Biochemist: The target is an SCP2 domain-containing protein from Alphaproteobacteria: MRERMRDGIAMAQTEKAPAGRQAQAAAQAVDEIETLLKAALTGDMSLGATLKFVHPGVDMLVIDGTKTPNEVHRRDVPADCTIHIDPVLNLNIFQRHIDQNVAFRQGHIRIVGDPTIVARLRPIMARNAGTVSD

The starting antibody Fv, with its heavy (HC) and light (LC) chains each numbered sequentially, is: VH: QVQLVQSGAEVKKPGASVKVSCKGSGYTFIYSYMHWVRQAPGQRLEWIGEIFPFNGDARYNQKFKGRVTLTVDISASTAYMELSSLRSEDTAVYYCARQPGKGDYFDIWGQGTLVTVSS VL: DVVMTQSPLSLPVTPGEPASISCRSSQSLYSPVVGTSLNWYLQKPGQSPQLLIYGVSNRFSGVPDRFSGSGSGTDFTLKISRVEAEDVGVYYCMQRLYDPLTFGQGTKVEIK

Structure prediction before any mutation:
């Protein structure tokens, strides 16, 4: 009998769309993440790929790393890696309260495409904005 | 210091329910996962399930699905495990165990709660 | 469920001697995305379990360096280079790659 893996291949429970006050907090989290990304990705280090964050019920965020500097926008375009994640959880991962790999192992992140692209993001952010809190 | 303090021992009859509490202190409750594990006399440790207080998402060992409910009260930094339709084989010590949001392991365990199910 | 099989189940040791505990899983515990998800716990008499080793070989904070973990795939080993009286208790391996999380039967280490 094949056992069910805990990783993000299965549908993550955090993909449910938020409602009410949770929807406002979710939209605010996306705004904060966008601000962090735009501040941290203005340097000459390109991601070298397109990375998309899909947030249930609120705007997605796309890093177009085929450009120098990287472009951050909310248009739905194809990406080399797509991450499905609750936006408030995503913000807390960017703020380093929760580890991304742990959240993935717990089934709170679903990844489609090349996950090594995600690993390249944090070193670029750290280098460009040493004062930006993880 | 990080602590998990569980509610006291329970004696129940078959068919009843039990609700065990686990109060966390010394850490940010919503940034850690809470697991529940039991140990029947002379038996191995058995995972019951987990809950993520951040969003209330719970995952269950299918062996217990339909009989176990995991909940949290964030304002009290307390997790709860409720097990219904108790049987004699549910007699065990029930532990809560913390998984930190930055770790892939259980680093702190509660003291355990003995639940005895007898006629 | 992933079956975790430990051997031996009982391990009487003389203080100062090495001890070795085997853990075998019914499926590989390796994932290219998350690595190998095998942890070791010790339950001392009358106590809750405590973490010794995580991710096969990483000693948890405060764990003496006489404890070491190794292995890959389906075969894993915990070694105690020189057993001390405080090391008595039941040792459990645990996998966390598949739901449900599962533990081995336990290995009771005792002084003879």
């Amino acid at each position: 009998m094949r056992e069910r893996m805990r990783d993000g291949i299965a549908m993550a429970q955090t993909e449910k769309a938020p409602a009410g006050r949770q929807a406002q907090a979710a939209a605010q989290a996306v705004d904060e993440i966008e601000t962090l990304l735009k501040a941290a990705l203005t340097g000459d280090m390109s991601l070298g790929a397109t990375l998309k964050f899909v947030h249930p019920g609120v705007d997605m965020l796309v890093i177009d790393g085929t450009k120098t500097p990287n472009e951050v926008h909310r248009r739905d375009v194809p990406a080399d890696c797509t991450i499905h994640i609750d936006p408030v959880l995503n913000l807390n991962i960017f703020q380093r309260h929760i580890d991304q790999n742990v959240a993935f192992r717990q089934g709170h992140i679903r990844i489609v495409g090349d996950p090594t692209i995600v690993a390249r993001l944090r070193p670029i952010m750290a280098r460009n904005a040493g004062t930006v809190s993880d | 210091q990080v602590q998990l303090v569980q509610s006291g021992a329970e004696v129940k009859k078959p068919g009843a329910s039990v609700k065990v509490s686990c109060k966390g202190s010394g850490y940010t409750f919503i940034y850690s996962y809470m697991h529940w594990v039991r140990q029947a006399p002379g038996q191995r440790l058995e995972w019951i399930g987990e809950i993520f207080p951040f969003n209330g998402d719970a995952r269950y060992n299918q062996k217990f699905k339909g009989r176990v409910t995991l909940t949290v009260d964030i304002s009290a930094s307390t997790a709860y495990m409720e097990l219904s339709s108790l049987r004699s084989e549910d007699t065990a010590v029930y532990y809560c165990a913390r998984q930190p949001g930055k770790g892939d392991y259980f680093d702190i365990w509660g003291q355990g709660t003995l639940v005895t199910v007898s006629s | 469920d992933v079956v975790m099989t430990q051997s031996p189940l009982s391990l009487p040791v003389t203080p100062g001697e090495p001890a070795s505990i085997s853990c075998r899983s019914s499926q590989s515990l390796y994932s290219p995305v998350v690595g190998t998800s095998l942890n070791w716990y010790l339950q001392k008499p009358g106590q809750s379990p405590q973490l010794l080793i995580y991710g096969v070989s990483n000693r948890f904070s405060g764990v003496p360096d006489r404890f070491s973990g190794s292995g890959s795939g389906t075969d894993f080993t915990l070694k105690i280079s020189r057993v001390e009286a405080e090391d008595v208790g039941v040792y459990y391996c645990m996998q966390r790659l598949y739901d449900p999380l599962t533990f081995g039967q336990g290995t009771k280490v005792e002084i003879k």

Structural biologist: All the structures and binding effects here are computed estimates that experiments would have to confirm.

Biochemist: What does LC Tyr98His do?

Structural biologist: Computed binding is about the same, so the starting design remains the reference. In CDR-L3, the tyrosine lies against target Glu3, Arg4 and Met5, whereas histidine finds no lasting partner. The pose shifts, and two HC hydrogen bonds to target Gln106 disappear. The contacts don't explain why these losses cost so little.

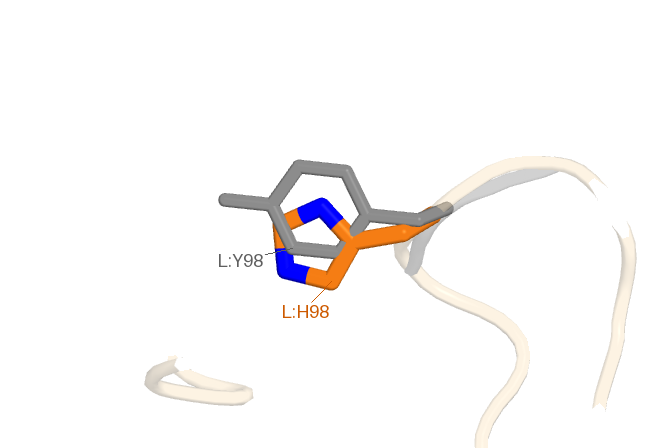
LC Tyr98His, with the old binder laid onto the new pose, the old side chain gray and the new orange; target residues, otherwise blue, are too distant to appear. These views use one predicted model apiece and draw its polar contacts as dashes; the discussion ignores those that don't recur across predictions.

Biochemist: And HC Ala58Arg?

Structural biologist: It performs on a par with the reference in silico and is left out. This CDR-H2 alanine has no steady target contact, and even the long arginine only grazes target Gln13.

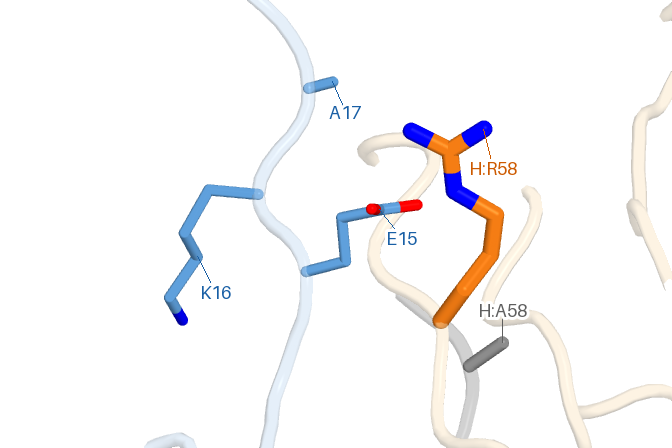
HC Ala58Arg with target Glu15, Lys16 and Ala17.

Biochemist: How about LC Val34Ile?

Structural biologist: Computed binding holds level, and valine stays. Both side chains rest against target Phe104 and Arg105 from CDR-L1, although the variant lacks a backbone hydrogen bond to that arginine. The extra carbon seems to add little.

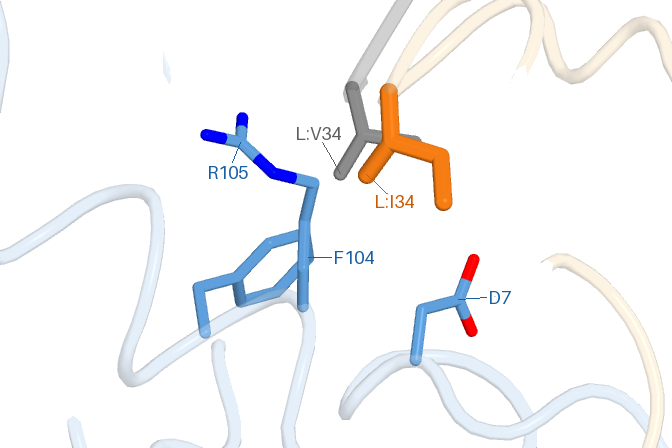
LC Val34Ile with target Asp7, Phe104 and Arg105.

Biochemist: What about HC Tyr33Gln, HC Gly101Tyr and LC Arg96Asp together?

Structural biologist: That variant underperforms badly in silico. In the reference, HC Tyr33 sits against target Gln106 and His108, HC Gly101 makes a backbone-to-backbone hydrogen bond with target Asp99, and LC Arg96 hydrogen-bonds to target Gln106. The variant has no reliable pose, and the damage can't be assigned to any one mutation.

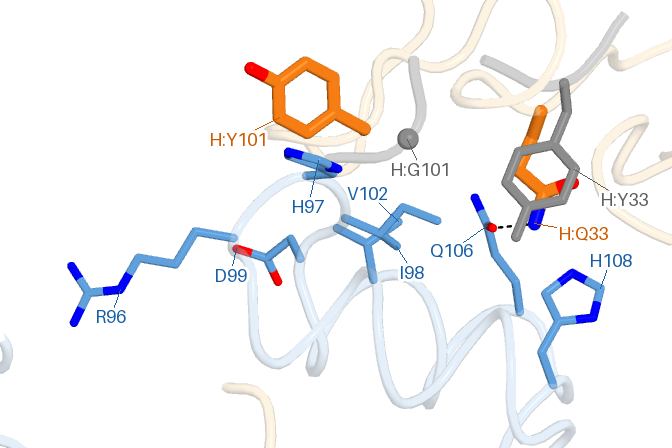
HC Gly101Tyr and Tyr33Gln with target residues including Asp99, Gln106 and His108.

Biochemist: What happens with HC Arg59Tyr?

Structural biologist: Computed binding goes down. This CDR-H2 arginine touches target Arg6 despite their like charges, and donates a hydrogen bond to the backbone of target Gln106. A rigid tyrosine may be unable to reproduce that bond, though the variant's pose is too uncertain to tell.

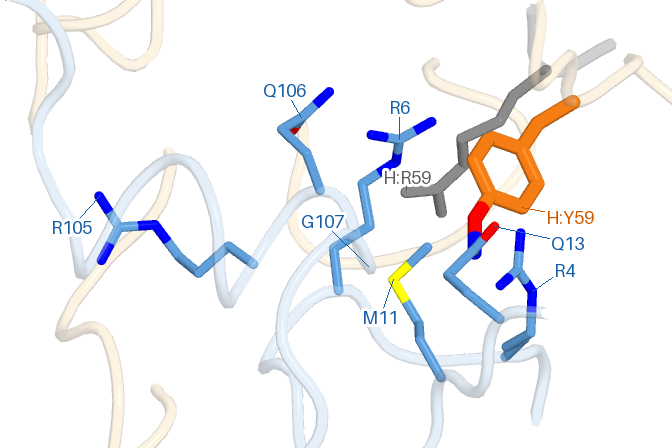
HC Arg59Tyr with target residues including Arg6, Arg105 and Gln106.

Biochemist: And combining HC Ile30Gln, LC Arg96Asn and LC Tyr98His?

Structural biologist: This variant outperforms in silico and becomes the reference, carrying all three forward. LC Arg96 holds a positive charge near target Arg6, whereas asparagine, in a shifted pose, hydrogen-bonds to that residue instead of target Gln106. HC Gln30 brushes target Asn92 and Ile98, where isoleucine has no steady contact, and LC His98 only skims target Arg6. Relief of charge repulsion is a plausible reason, but no variant isolates it.

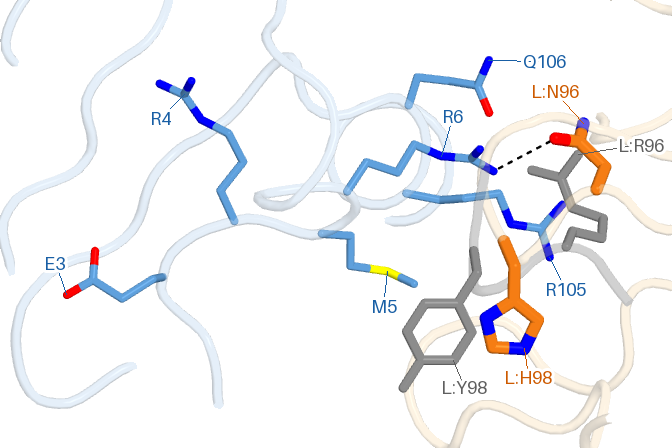
LC Arg96Asn and Tyr98His with target residues including Arg6, Arg105 and Gln106.

Biochemist: How does HC Arg59Tyr fare alongside HC Gly103Tyr and LC Pro100Lys?

Structural biologist: Computed binding drops sharply, with no dependable pose. HC Arg59, which bonds to the target Gln106 backbone, is again replaced. HC Gly103 scarcely reaches target Val102 and LC Pro100 has no steady contact, but glycine and proline often shape loops, so any of the three could contribute.

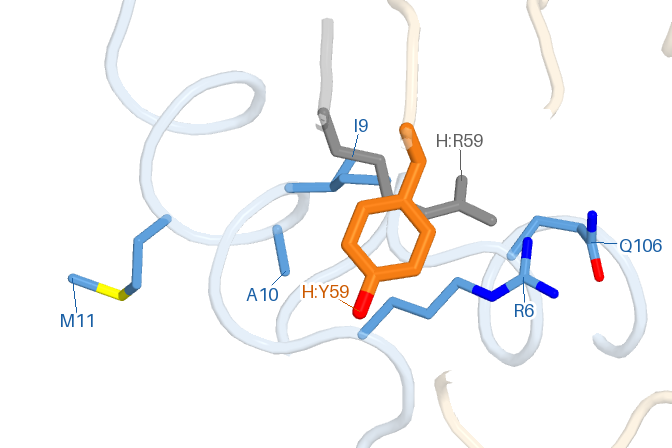
HC Arg59Tyr with target residues including Arg6, Met11 and Gln106.

Biochemist: What of HC Tyr33His, HC Gly103Glu and LC Asp99Gly?

Structural biologist: The combination underperforms by a wide margin in silico. It shrinks the ring lying against target Gln106 and His108, adds charge near target Val102, and removes the carboxylate that forms a salt bridge with target Arg6. Their effects can't be separated, and the resulting pose is unclear.

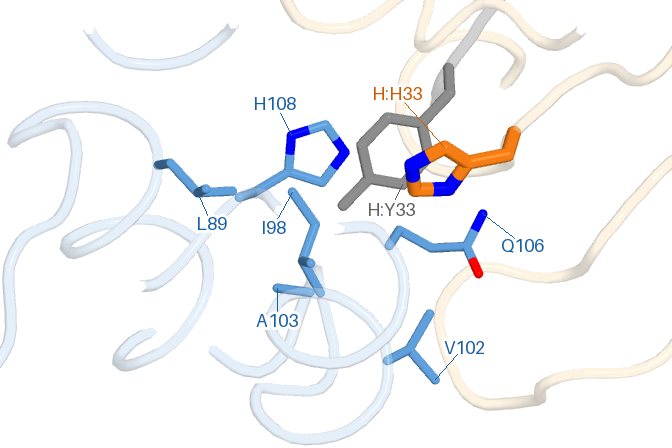
HC Tyr33His with target residues including Val102, Gln106 and His108.

Biochemist: And HC Gly101Leu alone?

Structural biologist: Computed binding goes down steeply. This CDR-H3 glycine pairs its backbone with that of target Asp99. Such a close approach probably leaves no room for leucine, although there is no trustworthy pose to confirm it.

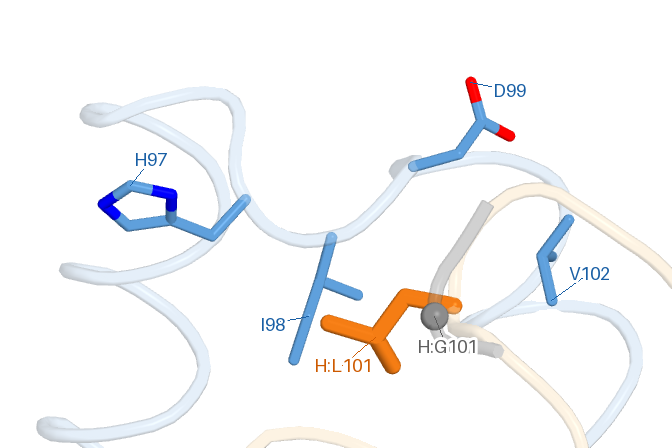
HC Gly101Leu laid onto the earlier design's pose, with target His97, Ile98, Asp99 and Val102.

Biochemist: What does HC Tyr31Asn do?

Structural biologist: It underperforms heavily in silico and can't be placed with confidence. The CDR-H1 tyrosine leans on target Asn92 and His97 and hydrogen-bonds to the latter. Asparagine can form hydrogen bonds too, but presumably lacks the necessary reach and broad surface.

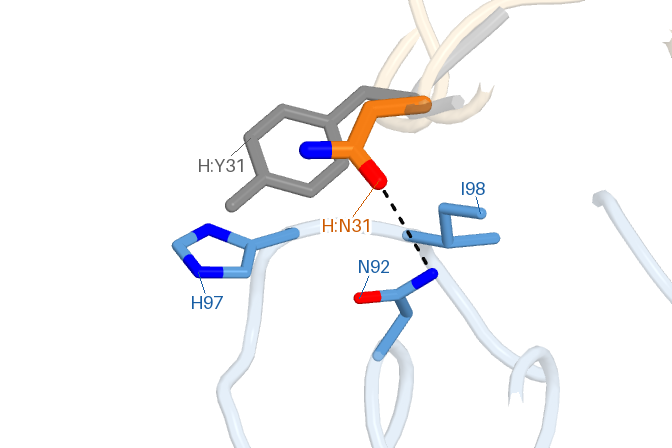
HC Tyr31Asn with target Asn92, His97 and Ile98.

Biochemist: How about HC Gln99Asn?

Structural biologist: Computed binding falls a long way, leaving the pose uncertain. The CDR-H3 glutamine hydrogen-bonds to target Gln106. Asparagine offers the same amide on a chain one carbon shorter, which suggests that exact placement matters.

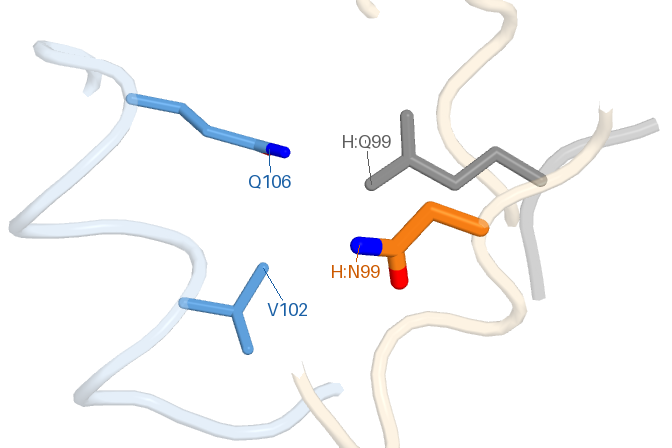
HC Gln99Asn with target Val102 and Gln106.

Biochemist: And HC Gln99Phe?

Structural biologist: This also underperforms severely in silico, with no settled pose. Phenylalanine adds bulk and can't make the hydrogen bond to target Gln106. Together, the two variants suggest that the site needs both glutamine's polarity and its length.

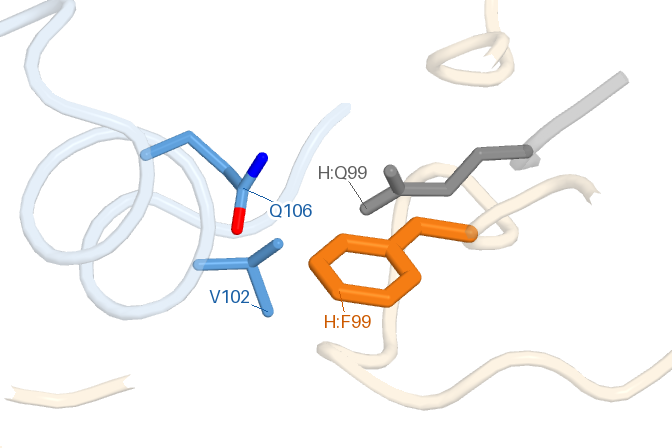
HC Gln99Phe with target Val102 and Gln106.

Biochemist: What happens with HC Phe52Leu?

Structural biologist: Computed binding goes up, making this the reference. The CDR-H2 phenylalanine contacts target Leu89 and Ile98, while leucine meets target His108 in an altered pose. HC Phe54 takes over the two hydrophobic partners, HC Glu50 gains a hydrogen bond to target Gln106, and HC Arg59 no longer sits beside target Arg6. The smaller side chain may let the loop settle better.

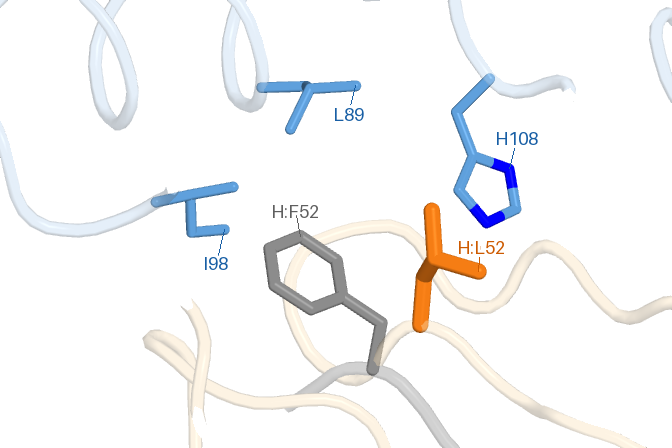
HC Phe52Leu with target Leu89, Ile98 and His108.

Biochemist: And HC Asn55Asp, in the same loop?

Structural biologist: The variant greatly underperforms in silico. Asparagine hydrogen-bonds to target Asp86 and, through its backbone, to target Gln22. With aspartate the pose moves, both bonds vanish and two negative charges sit close together, so repulsion is a likely cause.

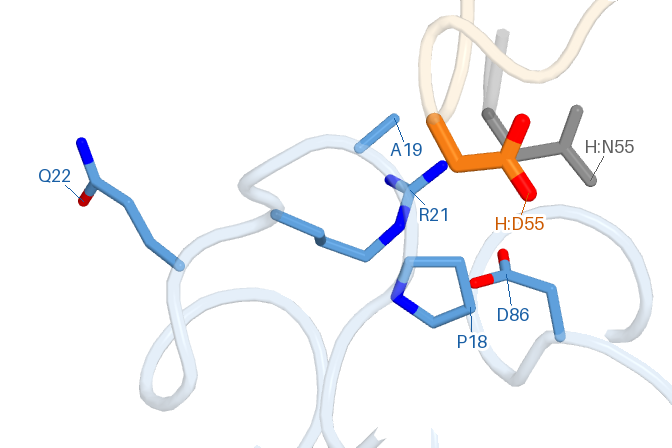
HC Asn55Asp with target residues including Arg21, Gln22 and Asp86.

Biochemist: What about LC Ser37Thr?

Structural biologist: Computed binding is essentially unchanged, so serine stays. It hydrogen-bonds from CDR-L1 to target Arg105, which threonine hardly reaches in its shifted pose. That bond appears dispensable.

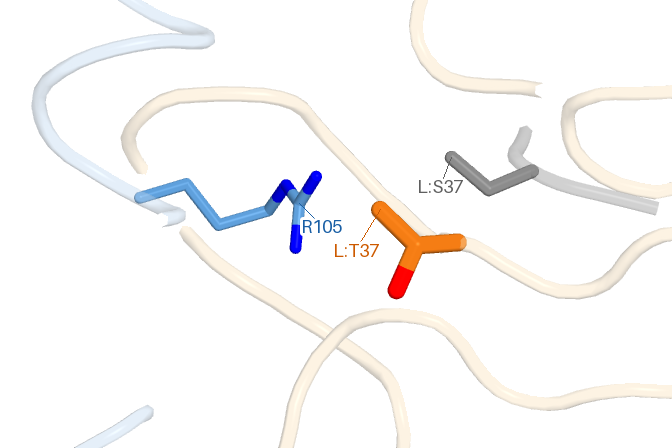
LC Ser37Thr with target Arg105.

Biochemist: How does HC Phe54Met fare?

Structural biologist: It outperforms in silico and becomes the reference. Methionine keeps this CDR-H2 position's contacts with target Val88, Leu89 and Ile98 and adds target Asn92. As the pose adjusts, HC Leu52 reaches target Leu89 and the LC Val33 backbone bonds to target Asn101, though HC Glu50 loses its bond to target Gln106. A flexible hydrophobic chain may follow this surface better than a rigid ring.

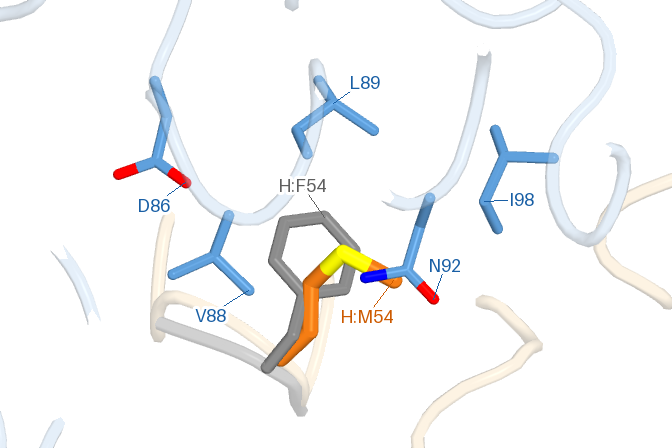
HC Phe54Met with target Asp86, Val88, Leu89, Asn92 and Ile98.

Biochemist: Which design is best overall?

Structural biologist: That last variant, which far outperforms the start in silico and has a confidently predicted interface. It carries HC Ile30Gln, Phe52Leu and Phe54Met with LC Arg96Asn and Tyr98His: VH: QVQLVQSGAEVKKPGASVKVSCKGSGYTFQYSYMHWVRQAPGQRLEWIGEILPMNGDARYNQKFKGRVTLTVDISASTAYMELSSLRSEDTAVYYCARQPGKGDYFDIWGQGTLVTVSS VL: DVVMTQSPLSLPVTPGEPASISCRSSQSLYSPVVGTSLNWYLQKPGQSPQLLIYGVSNRFSGVPDRFSGSGSGTDFTLKISRVEAEDVGVYYCMQNLHDPLTFGQGTKVEIK

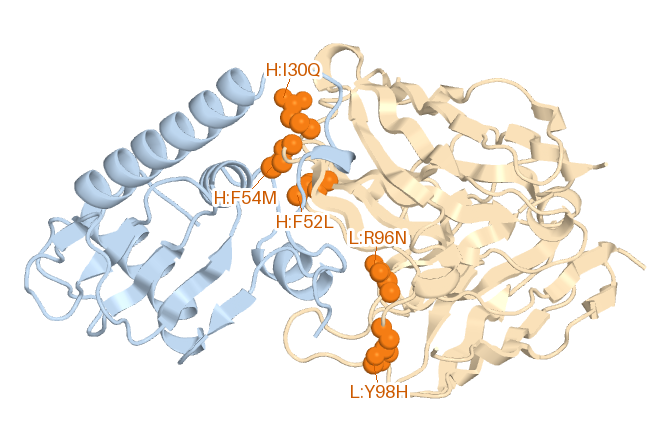
The whole final complex, with the target pale blue, the binder pale orange and side chains that differ from the start as orange spheres.

Biochemist: So what does this target want from a binder?

Structural biologist: At the hydrophobic patch around target Val88, Leu89 and Ile98, the predictions favor leucine at HC 52 and methionine at HC 54 over phenylalanine. Nearby, they favor aromatic HC Tyr31 against target His97, neutral HC Asn55 beside target Asp86, tiny HC Gly101 at the target Asp99 backbone, and the long hydrogen-bonding side chains of HC Gln99 and Arg59 at target Gln106. HC Tyr33 also contacts that glutamine, though it is varied only in combinations.

In the final model, target Arg105 and Arg2 form salt bridges with HC Asp104 and LC Asp99 respectively, and a neutral LC Asn96 seems to suit this basic region. The predictions disfavor a negative charge at HC 55, bulk at HC 101, a small replacement for HC Tyr31, and a shorter or nonpolar side chain at HC 99.